The target is the bacterial large ribosomal subunit protein uL18.

Target sequence: MSQLPTTKTSTKSELRTRRHARVRSRINGTPERPRLAFSKSNRFVSAQLIDDVAGRTLVAAHGRAEKGAKKQVSLSVQAAAVGKEIAQKAKTAGIKTVVFDRAGFSYEGQVKALADAAREGGLAF

Starting minibinder: DEARRLRNMARMYRTMLDEYLEAVDENGKLSPEEKKDAREEIREARAKLDKYPGDPEVLRKIRNFLEILRFFINQ

Predicted starting complex, target first:
């Protein structure tokens, strides 16, 4: 049921990047150790587990995906919830080990809250 | 040139924000509080783009927000 038309003129791009689509550093995710990527905006936090070899997101979690959906939560509370959810989704997908990509953020505040919660949920990194 | 590329990107991001605003309003899985927060941040992002359409830092932050919105809406 592949109903969404995907228009891509990436034939040249695919040919040029194919020979380098592998883990080249601790930042590149693989199917076995996907990259845990953190994102935030003014009001929302999200995280993804990314297979950089395939260029695909394996699982994702977003802020306000808490039980009850009550709200008005700080970014740090969102980050902890996202970390817990990403770990739960990773477990369901059979993913145990990730490479954490802080995207240049220091290991404090929301980044730390997400990472701590993900580790408590069983992700190794 | 670089300035033109950034302004084209700002135009694209502005259009995406407008589209996502409509998608937020129509989304049946978002709570009223989530819709309110998303609408508010979309409005803030549009204002920032209108004021600083060539600012790379503004564009980067809006790109991050658009990525979050995309996943947020497509649940």
């Amino acid at each position: 049921m592949s109903q969404l038309p995907t228009t891509k003129t990436s034939t040249k791009s695919e040919l040029r990047t194919r020979r380098h689509a592998r883990v080249r550093s601790r930042i590149n995710g693989t199917p076995e150790r996907p990259r845990l990527a953190f994102s935030k905006s003014n009001r929302f936090v999200s995280a993804q587990l990314i297979d950089d070899v395939a260029g695909r997101t394996l699982v994702a979690a977003h802020g306000r995906a808490e039980k009850g959906a009550k709200k008005q939560v700080s970014l740090s509370v969102q980050a902890a919830a996202v970390g817990k959810e990403i770990a739960q989704k990773a477990k369901t997908a059979g993913i145990k080990t990730v490479v954490f990509d802080r995207a240049g953020f220091s290991y404090e505040g929301q980044v730390k809250a997400l990472a701590d919660a993900a580790r408590e949920g069983g992700l190794a990194f | 040139d670089e300035a033109r590329r950034l302004r084209n990107m700002a135009r694209m991001y502005r259009t995406m924000l407008d589209e996502y605003l409509e998608a937020v309003d129509e989304n049946g899985k978002l709570s009223p509080e989530e819709k309110k927060d998303a609408r508010e941040e979309i409005r803030e992002a549009r204002a920032k783009l209108d004021k600083y359409p060539g600012d790379p830092e503004v564009l980067r932050k809006i790109r991050n927000f658009l990525e979050i919105l995309r996943f947020f809406i497509n649940q």

Every structure and outcome here was computed, and none was measured in an assay.

## Design 1: p.Phe71Val

The change p.Phe71Val, in the binder's third helix, was predicted to be strongly advantageous compared with the starting design. Phe71 had rested against Gln48 and Ala60 on the target's β-sheet. Valine kept both contacts and also reached target Ser46 and His62, while the neighboring binder residue Arg70 gained a hydrogen bond to target Gln48.

A smaller side chain thus touched more of the target. The likely explanation is that this part of the sheet had little room for an aromatic ring, and a compact hydrophobic group let the helix settle against it. This design became the running best.

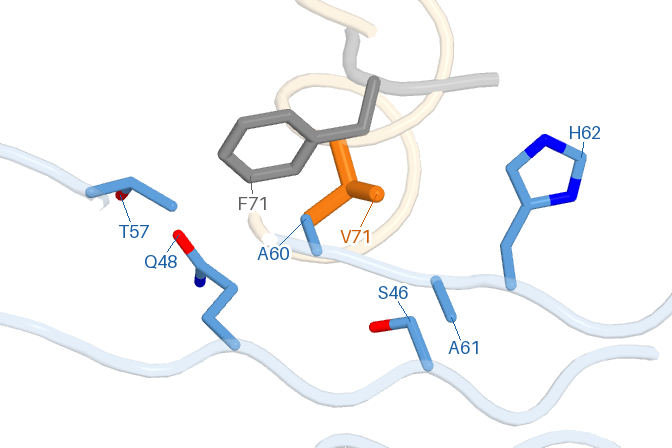
The p.Phe71Val change beside target Ser46, Gln48, Ala60 and His62, with the old side chain in gray, the new one in orange and target residues in blue. In every panel, a dashed line is a polar contact in that particular model; a bond that most other predictions lack is treated as absent in the text.

## Design 2: p.Asp37Gln

With p.Asp37Gln in the second helix, the design underperformed the running best by a wide margin in silico. Asp37 had lain against target Phe44. The variant was modelled in a different pose, with Gln37 against target Thr11, Lys12 and Leu15, near the start of the chain.

Glutamine is longer than aspartate and has no charge. Either difference could have mattered next to Phe44 and the target's positively charged Arg43, although the contacts did not reveal why the whole binder moved. Asp37 was kept.

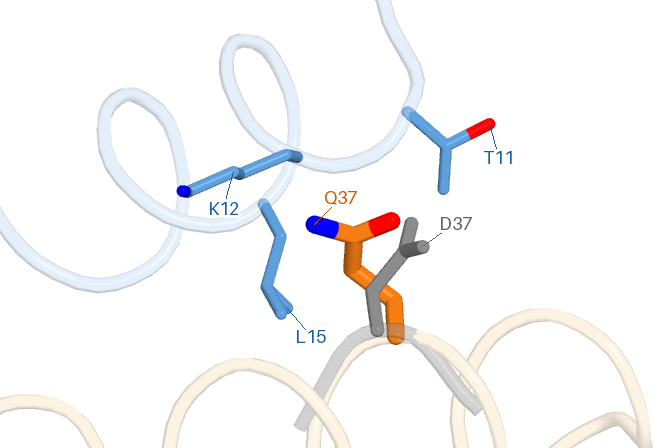
The p.Asp37Gln change with target Thr11, Lys12 and Leu15, the old binder laid onto the new pose.

## Design 3: p.Glu33Leu/p.Asn64Gln

The pair p.Glu33Leu/p.Asn64Gln gave a predicted gain. In the second helix, Glu33 had touched target Lys67 and hydrogen-bonded to the backbone of target Gly68. After a shift in pose, Leu33 nestled against Ala65, Ala69, Lys70 and Lys71 in the same target loop. Alanine methyl groups and the hydrocarbon stems of lysines can make a reasonable seat for leucine, even in a charged loop.

In the third helix, Asn64 had only grazed target Ser39, Lys40 and Phe105. Gln64, one methylene longer, made firm contact with Ser39 and Phe105 and hydrogen-bonded to the backbone of Lys40. Elsewhere, binder Gln75 lost its hydrogen bond to target His62. Both changes looked chemically plausible, but neither was tested alone, so the credit could not be divided. Both were carried forward with Val71 as the new running best.

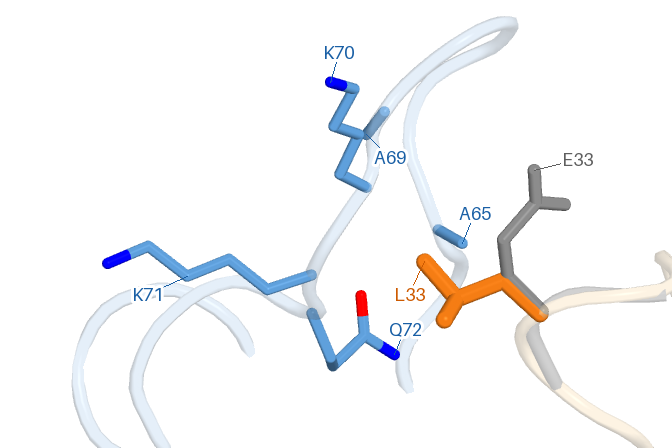
The p.Glu33Leu change with target Ala65, Ala69, Lys70 and Lys71, the old binder laid onto the new pose.

## Design 4: p.Leu33Lys

Introducing p.Leu33Lys was computed to be unfavorable. Lysine still lay against target Ala69, Lys70 and Lys71, but it gave up leucine's contact with Ala65. Binder Gln64 also lost contact with target Ser39, and the return of the hydrogen bond from binder Gln75 to target His62 did not make up the difference.

A positive charge beside two target lysines was probably a poor match, and an unbranched chain may have filled the site less well. Leu33 stayed.

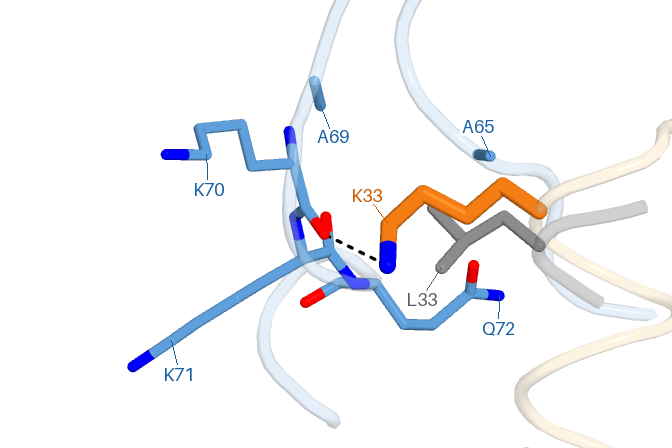
The p.Leu33Lys change beside target Ala65, Ala69, Lys70 and Lys71.

## Design 5: p.Leu33Lys/p.Glu67Pro

The combination p.Leu33Lys/p.Glu67Pro was predicted to be severely damaging. In the running best, Leu33 sat on the target's lysine-rich loop and Glu67 hydrogen-bonded to target Gln48. The variant could not be placed reliably on the target, so no new contacts could be read from it.

Lys33 alone had caused a smaller loss, which suggested that proline added to the harm. Proline lacks the backbone NH needed for helical hydrogen bonding, and here it may have distorted the third helix right before the binder's Ile68, Val71 and Phe72. Neither change was kept.

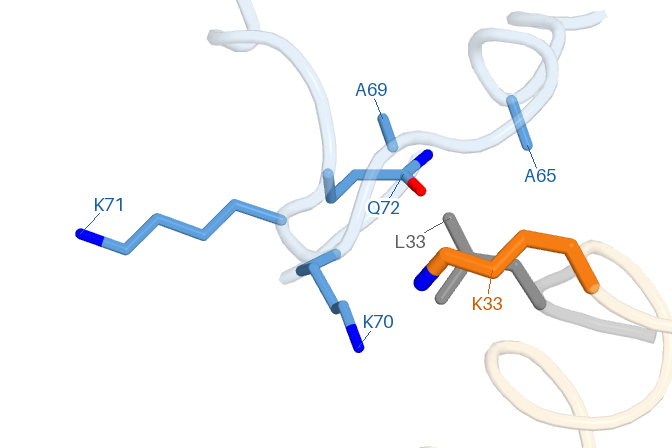
The p.Leu33Lys change in the double variant, with target Ala65, Ala69, Lys70 and Lys71.

## Design 6: p.Glu67Arg

The charge reversal p.Glu67Arg was predicted to be tolerated, leaving the design about level with the running best. Glutamate's hydrogen bond to target Gln48 disappeared, and arginine only brushed target Ser39 and Gln48. Binder Arg70 lost its own bond to Gln48, while binder Gln75 regained the one to target His62.

Apparently neither the negative charge at position 67 nor these bonds to Gln48 were essential. That also pointed to backbone disruption as the more likely problem with proline. The running best retained Glu67.

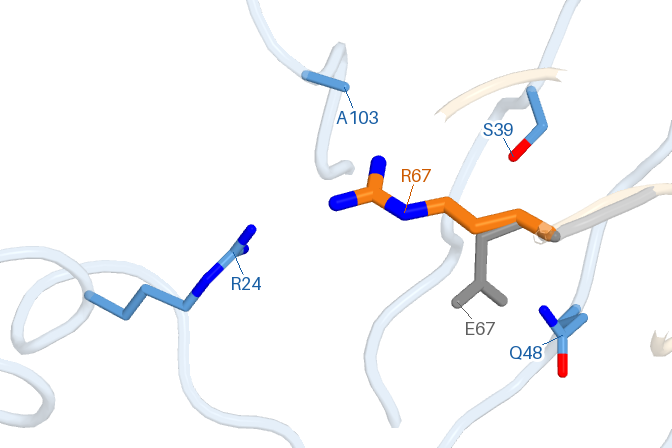
The p.Glu67Arg change near target Arg24, Ser39, Gln48 and Ala103.

## Design 7: p.Ile68Asn/p.Arg70Tyr

A large predicted loss followed p.Ile68Asn/p.Arg70Tyr, both in the third helix. Ile68 had been at the heart of the interface, against target Ser39, Lys40, Ser41, Phe44, Val45 and Ser46, and Arg70 had hydrogen-bonded to target Gln48 and Thr57. In the variant's altered pose, Asn68 merely skimmed target Arg22. Tyr70 lay on target Ser39, Lys40, Ala103 and Phe105 and bonded to the Lys40 backbone.

Burying a polar amide where isoleucine had fitted would be expected to be costly, so Asn68 was the natural suspect. The pairing left that unproven, and both changes were dropped.

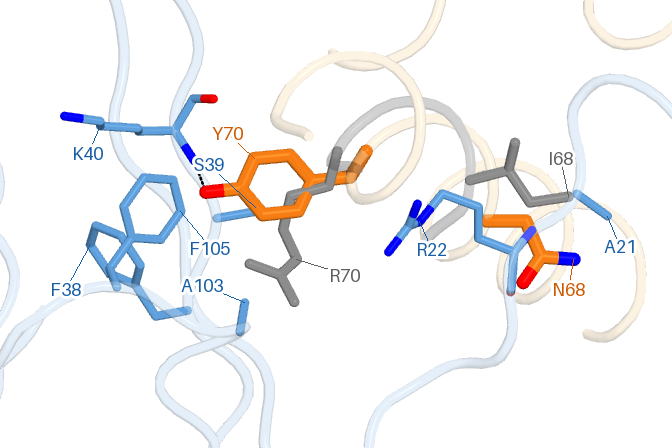
The p.Ile68Asn/p.Arg70Tyr changes with target Arg22, Ser39, Lys40, Ala103 and Phe105, the old binder laid onto the new pose.

## Design 8: p.Ser31Lys

The change p.Ser31Lys, in the loop leading into the second helix, was computed to be highly unfavorable. Ser31 had made only glancing contact with target Arg64 and Ala65. Lys31 had no consistent partner on the target, and the binder took up another pose.

The loss of such light contacts hardly explained the result. A serine just ahead of a helix often caps it by accepting a backbone hydrogen bond, so Ser31 may have helped position the binder's Leu33 and Glu34. It was retained.

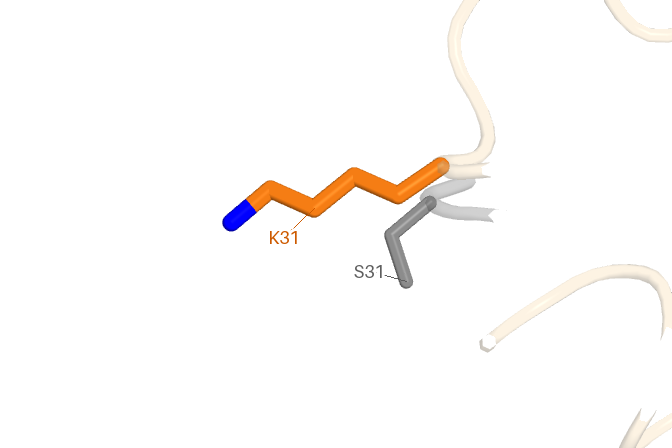
The p.Ser31Lys change, with the old binder laid onto the new pose and no target residue close enough to draw.

## Design 9: p.Phe72Ile/p.Ile73Tyr

In silico, p.Phe72Ile/p.Ile73Tyr performed about as well as the running best. Near the end of the third helix, Ile72 touched target Phe44 and His62 just as Phe72 had. Position 73 made no lasting contact with the target as either isoleucine or tyrosine.

Hydrophobic bulk at position 72 therefore seemed sufficient, with no evident need for a ring, at least alongside Tyr73. The pair was not carried forward.

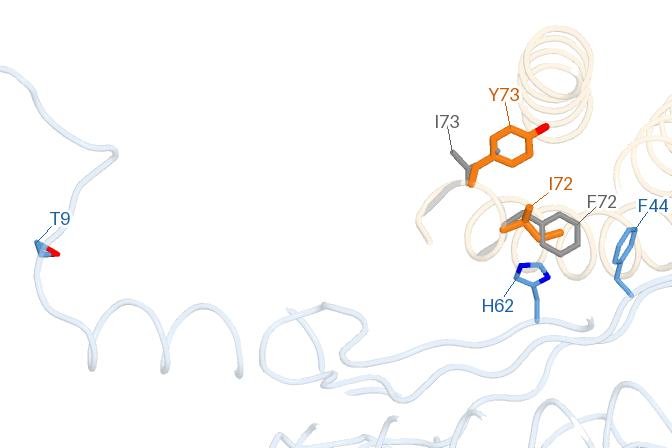
The p.Phe72Ile/p.Ile73Tyr changes with target Thr9, Phe44 and His62.

## Design 10: p.Glu67Asn

The effect of p.Glu67Asn was computed to be neutral. The shorter, uncharged side chain hydrogen-bonded to target Ser39 in place of Gln48. Binder Arg70 again lost its bond to target Gln48, and binder Asp37 lost contact with target Arg43.

Position 67 could evidently exchange one polar partner for another at little cost, as a partly exposed residue often can. The running best was unchanged.

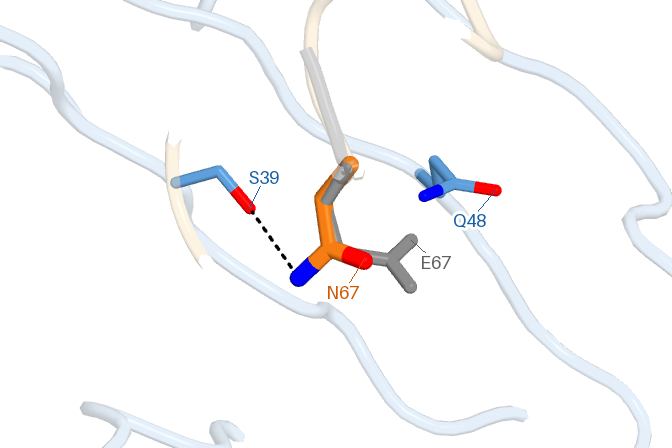
The p.Glu67Asn change beside target Ser39 and Gln48.

## Design 11: p.Glu67Asp

Shortening the same side chain with p.Glu67Asp was predicted to be tolerated. Aspartate kept the charge but only just reached target Ser39 and Gln48, and the hydrogen bonds from binder positions 67 and 70 to Gln48 were both gone.

Acidic, basic and neutral polar residues had now all performed similarly here, which showed that a hydrogen bond visible in a model need not contribute much. Glu67 remained.

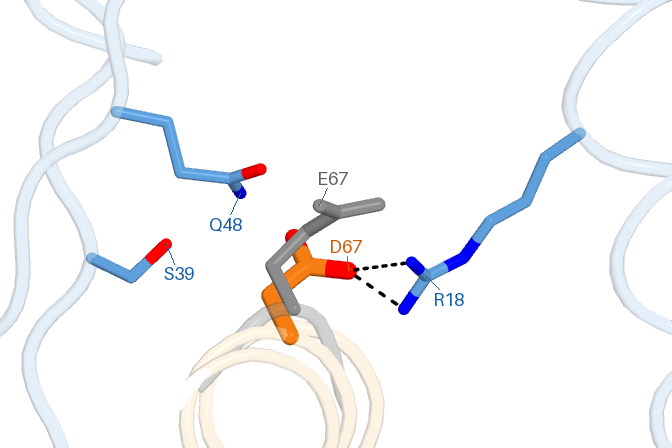
The p.Glu67Asp change near target Arg18, Ser39 and Gln48.

## Design 12: p.Asp37Asn

The change p.Asp37Asn produced a large predicted loss. Asn37 lay against target Arg43 and Phe44, as Asp37 had. The differences appeared in the third helix, where binder Gln64 lost its contact with target Ser39 and its bond to the target Lys40 backbone, and binder Ile68 lost contact with target Ser46.

Asparagine is nearly the same size as aspartate, so extra length could not account for both this result and the one with glutamine. Both amides removed a negative charge next to target Arg43, making charge the simplest inference. How that would loosen the other helix was unclear. Asp37 stayed in place.

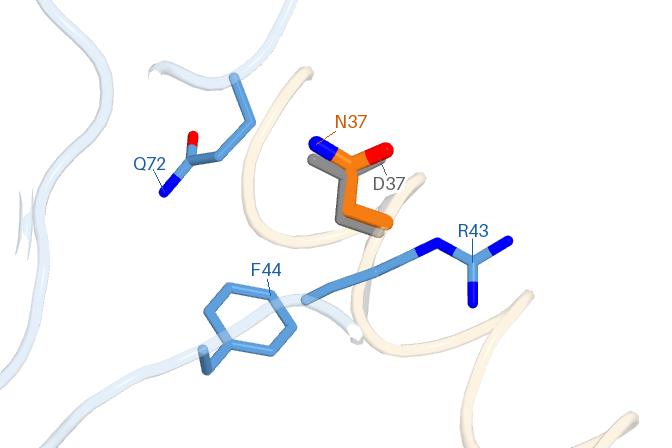
The p.Asp37Asn change beside target Arg43, Phe44 and Gln72.

## Design 13: p.Asp37Trp/p.Ile73Ala

The design carrying p.Asp37Trp/p.Ile73Ala fell far behind the running best in silico. Asp37 had touched target Arg43 and Phe44, whereas Ile73 had no regular target partner. No trustworthy pose emerged for the variant.

Tryptophan removed the charge at position 37 and added considerable bulk, so the outcome was consistent with the earlier changes there. Ala73 might also have weakened the binder's own helix packing, and the two effects could not be separated. Neither change was adopted.

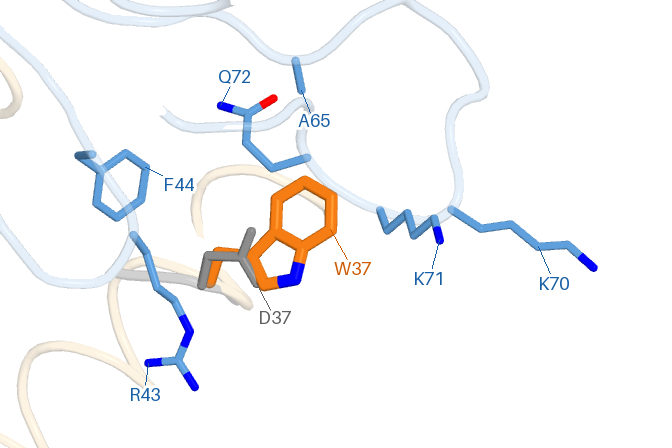
The p.Asp37Trp change near target Arg43, Phe44, Lys70 and Lys71, the variant laid onto the earlier design's pose.

## Design 14: p.Glu40Asp

For p.Glu40Asp, in the second helix, the prediction was essentially no change. Glu40 had formed a salt bridge with target Arg43, which the shorter aspartate scarcely reached. Binder Asp37 formed a salt bridge with Arg43 instead, and binder Gln75 regained its hydrogen bond to target His62.

The binder's Asp37, Glu40, Glu41 and Glu44 formed an acidic patch around this arginine. With the total charge preserved, one member could apparently cover for another. The running best kept Glu40.

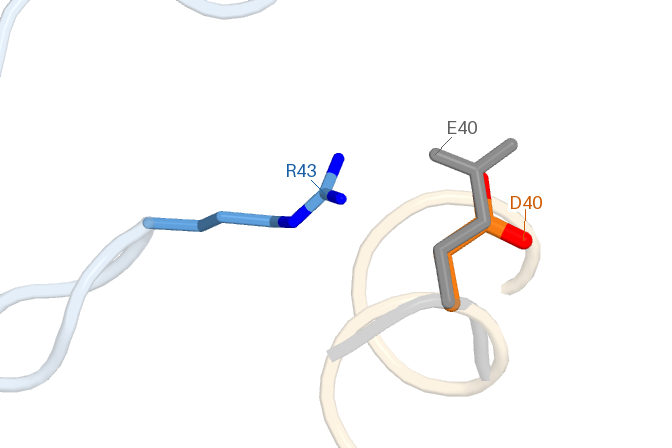
The p.Glu40Asp change beside target Arg43.

## Design 15: p.Ser31Val/p.Phe65Tyr

Together, p.Ser31Val/p.Phe65Tyr were predicted to be strongly damaging. Ser31 had lightly touched target Arg64 and Ala65, and Phe65, in the third helix, had rested on target Ser41. The pose changed, and neither new residue held a contact with the target.

Valine, like lysine, cannot cap a helix as serine does, so one explanation could cover both changes at position 31. The added hydroxyl of Tyr65 might also have fitted poorly, but it was never tested alone. Both changes were discarded.

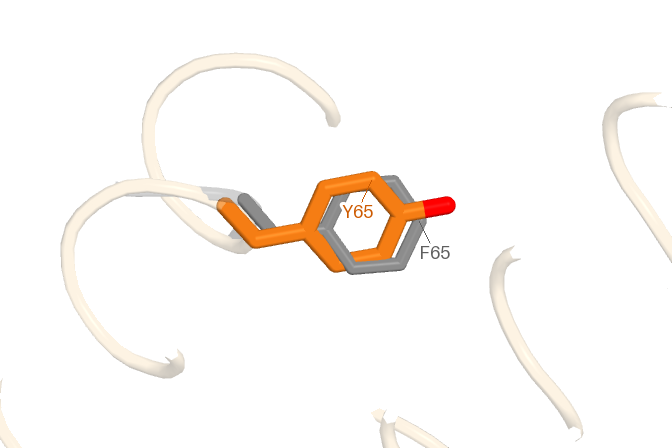
The p.Phe65Tyr change, with the old binder laid onto the new pose and no target residue close enough to draw.

## Design 16: p.Glu41Lys/p.Arg70Lys

The pair p.Glu41Lys/p.Arg70Lys was computed to be very unfavorable. In the second helix, Glu41 had hydrogen-bonded to target Ser41 and to the backbone of target Asn42 and Arg43, while also lying against those last two residues. The variant bound elsewhere in the model, with Lys41 forming a salt bridge to target Glu14. Position 70 traded its bonds to target Gln48 and Thr57 for contact with target Ser39 and a bond to the backbone of target Phe38.

A carboxylate can accept hydrogen bonds from a loop's backbone NH groups. Lysine cannot, and it would also repel target Arg43. Lys41 was thus the likelier cause, although a contribution from Lys70 could not be excluded. Neither was kept.

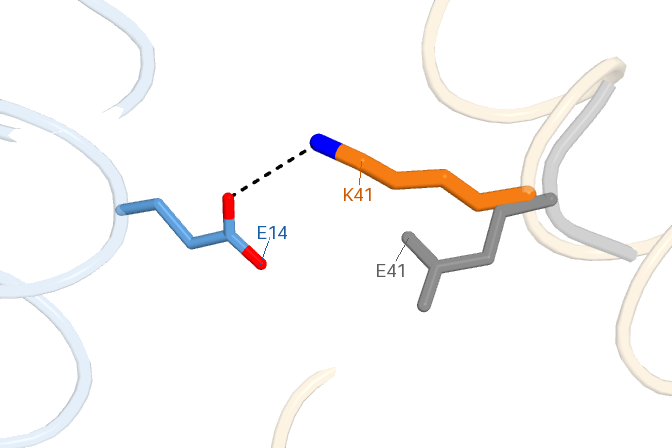
The p.Glu41Lys change with target Glu14, the old binder laid onto the new pose.

## The final design

The best overall was design 3, carrying p.Glu33Leu/p.Asn64Gln/p.Phe71Val. It far outperformed the starting design in silico, and its interface was predicted with confidence.

Final sequence: DEARRLRNMARMYRTMLDEYLEAVDENGKLSPLEKKDAREEIREARAKLDKYPGDPEVLRKIRQFLEILRVFINQ

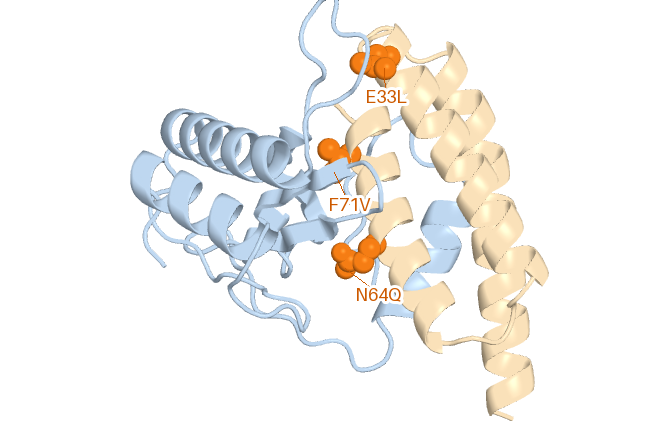
The whole final complex, with the target in pale blue, the binder in pale orange and the side chains that differ from the start as orange spheres.

The predictions favored a binder whose third helix lay close against the target's sheet. Ile68 was central in the model, and a compact valine at position 71 did much better than phenylalanine against target Ser46, Gln48, Ala60 and His62. Position 72 accepted either hydrophobic residue tried against target Phe44 and His62. Gln64, reaching the target's Lys40 backbone, was favored jointly with Leu33 on the target's lysine-rich loop.

On the second helix, the predictions favored acidic residues facing the basic target surface. Asp37 was the clearest case, Glu41 appeared to anchor the target loop from Ser41 to Arg43, and Glu34 formed a salt bridge with target Arg64, though that position was never varied. Ser31 was also worth keeping despite its light contact. There was more freedom at position 67, which took varied polar residues, and at position 40, which took either acid.

The predictions argued against removing the charge at position 37 and against lysine at position 31 or 33. Proline at 67, asparagine at 68 and lysine at 41 also looked best avoided, though each was seen only alongside a second change.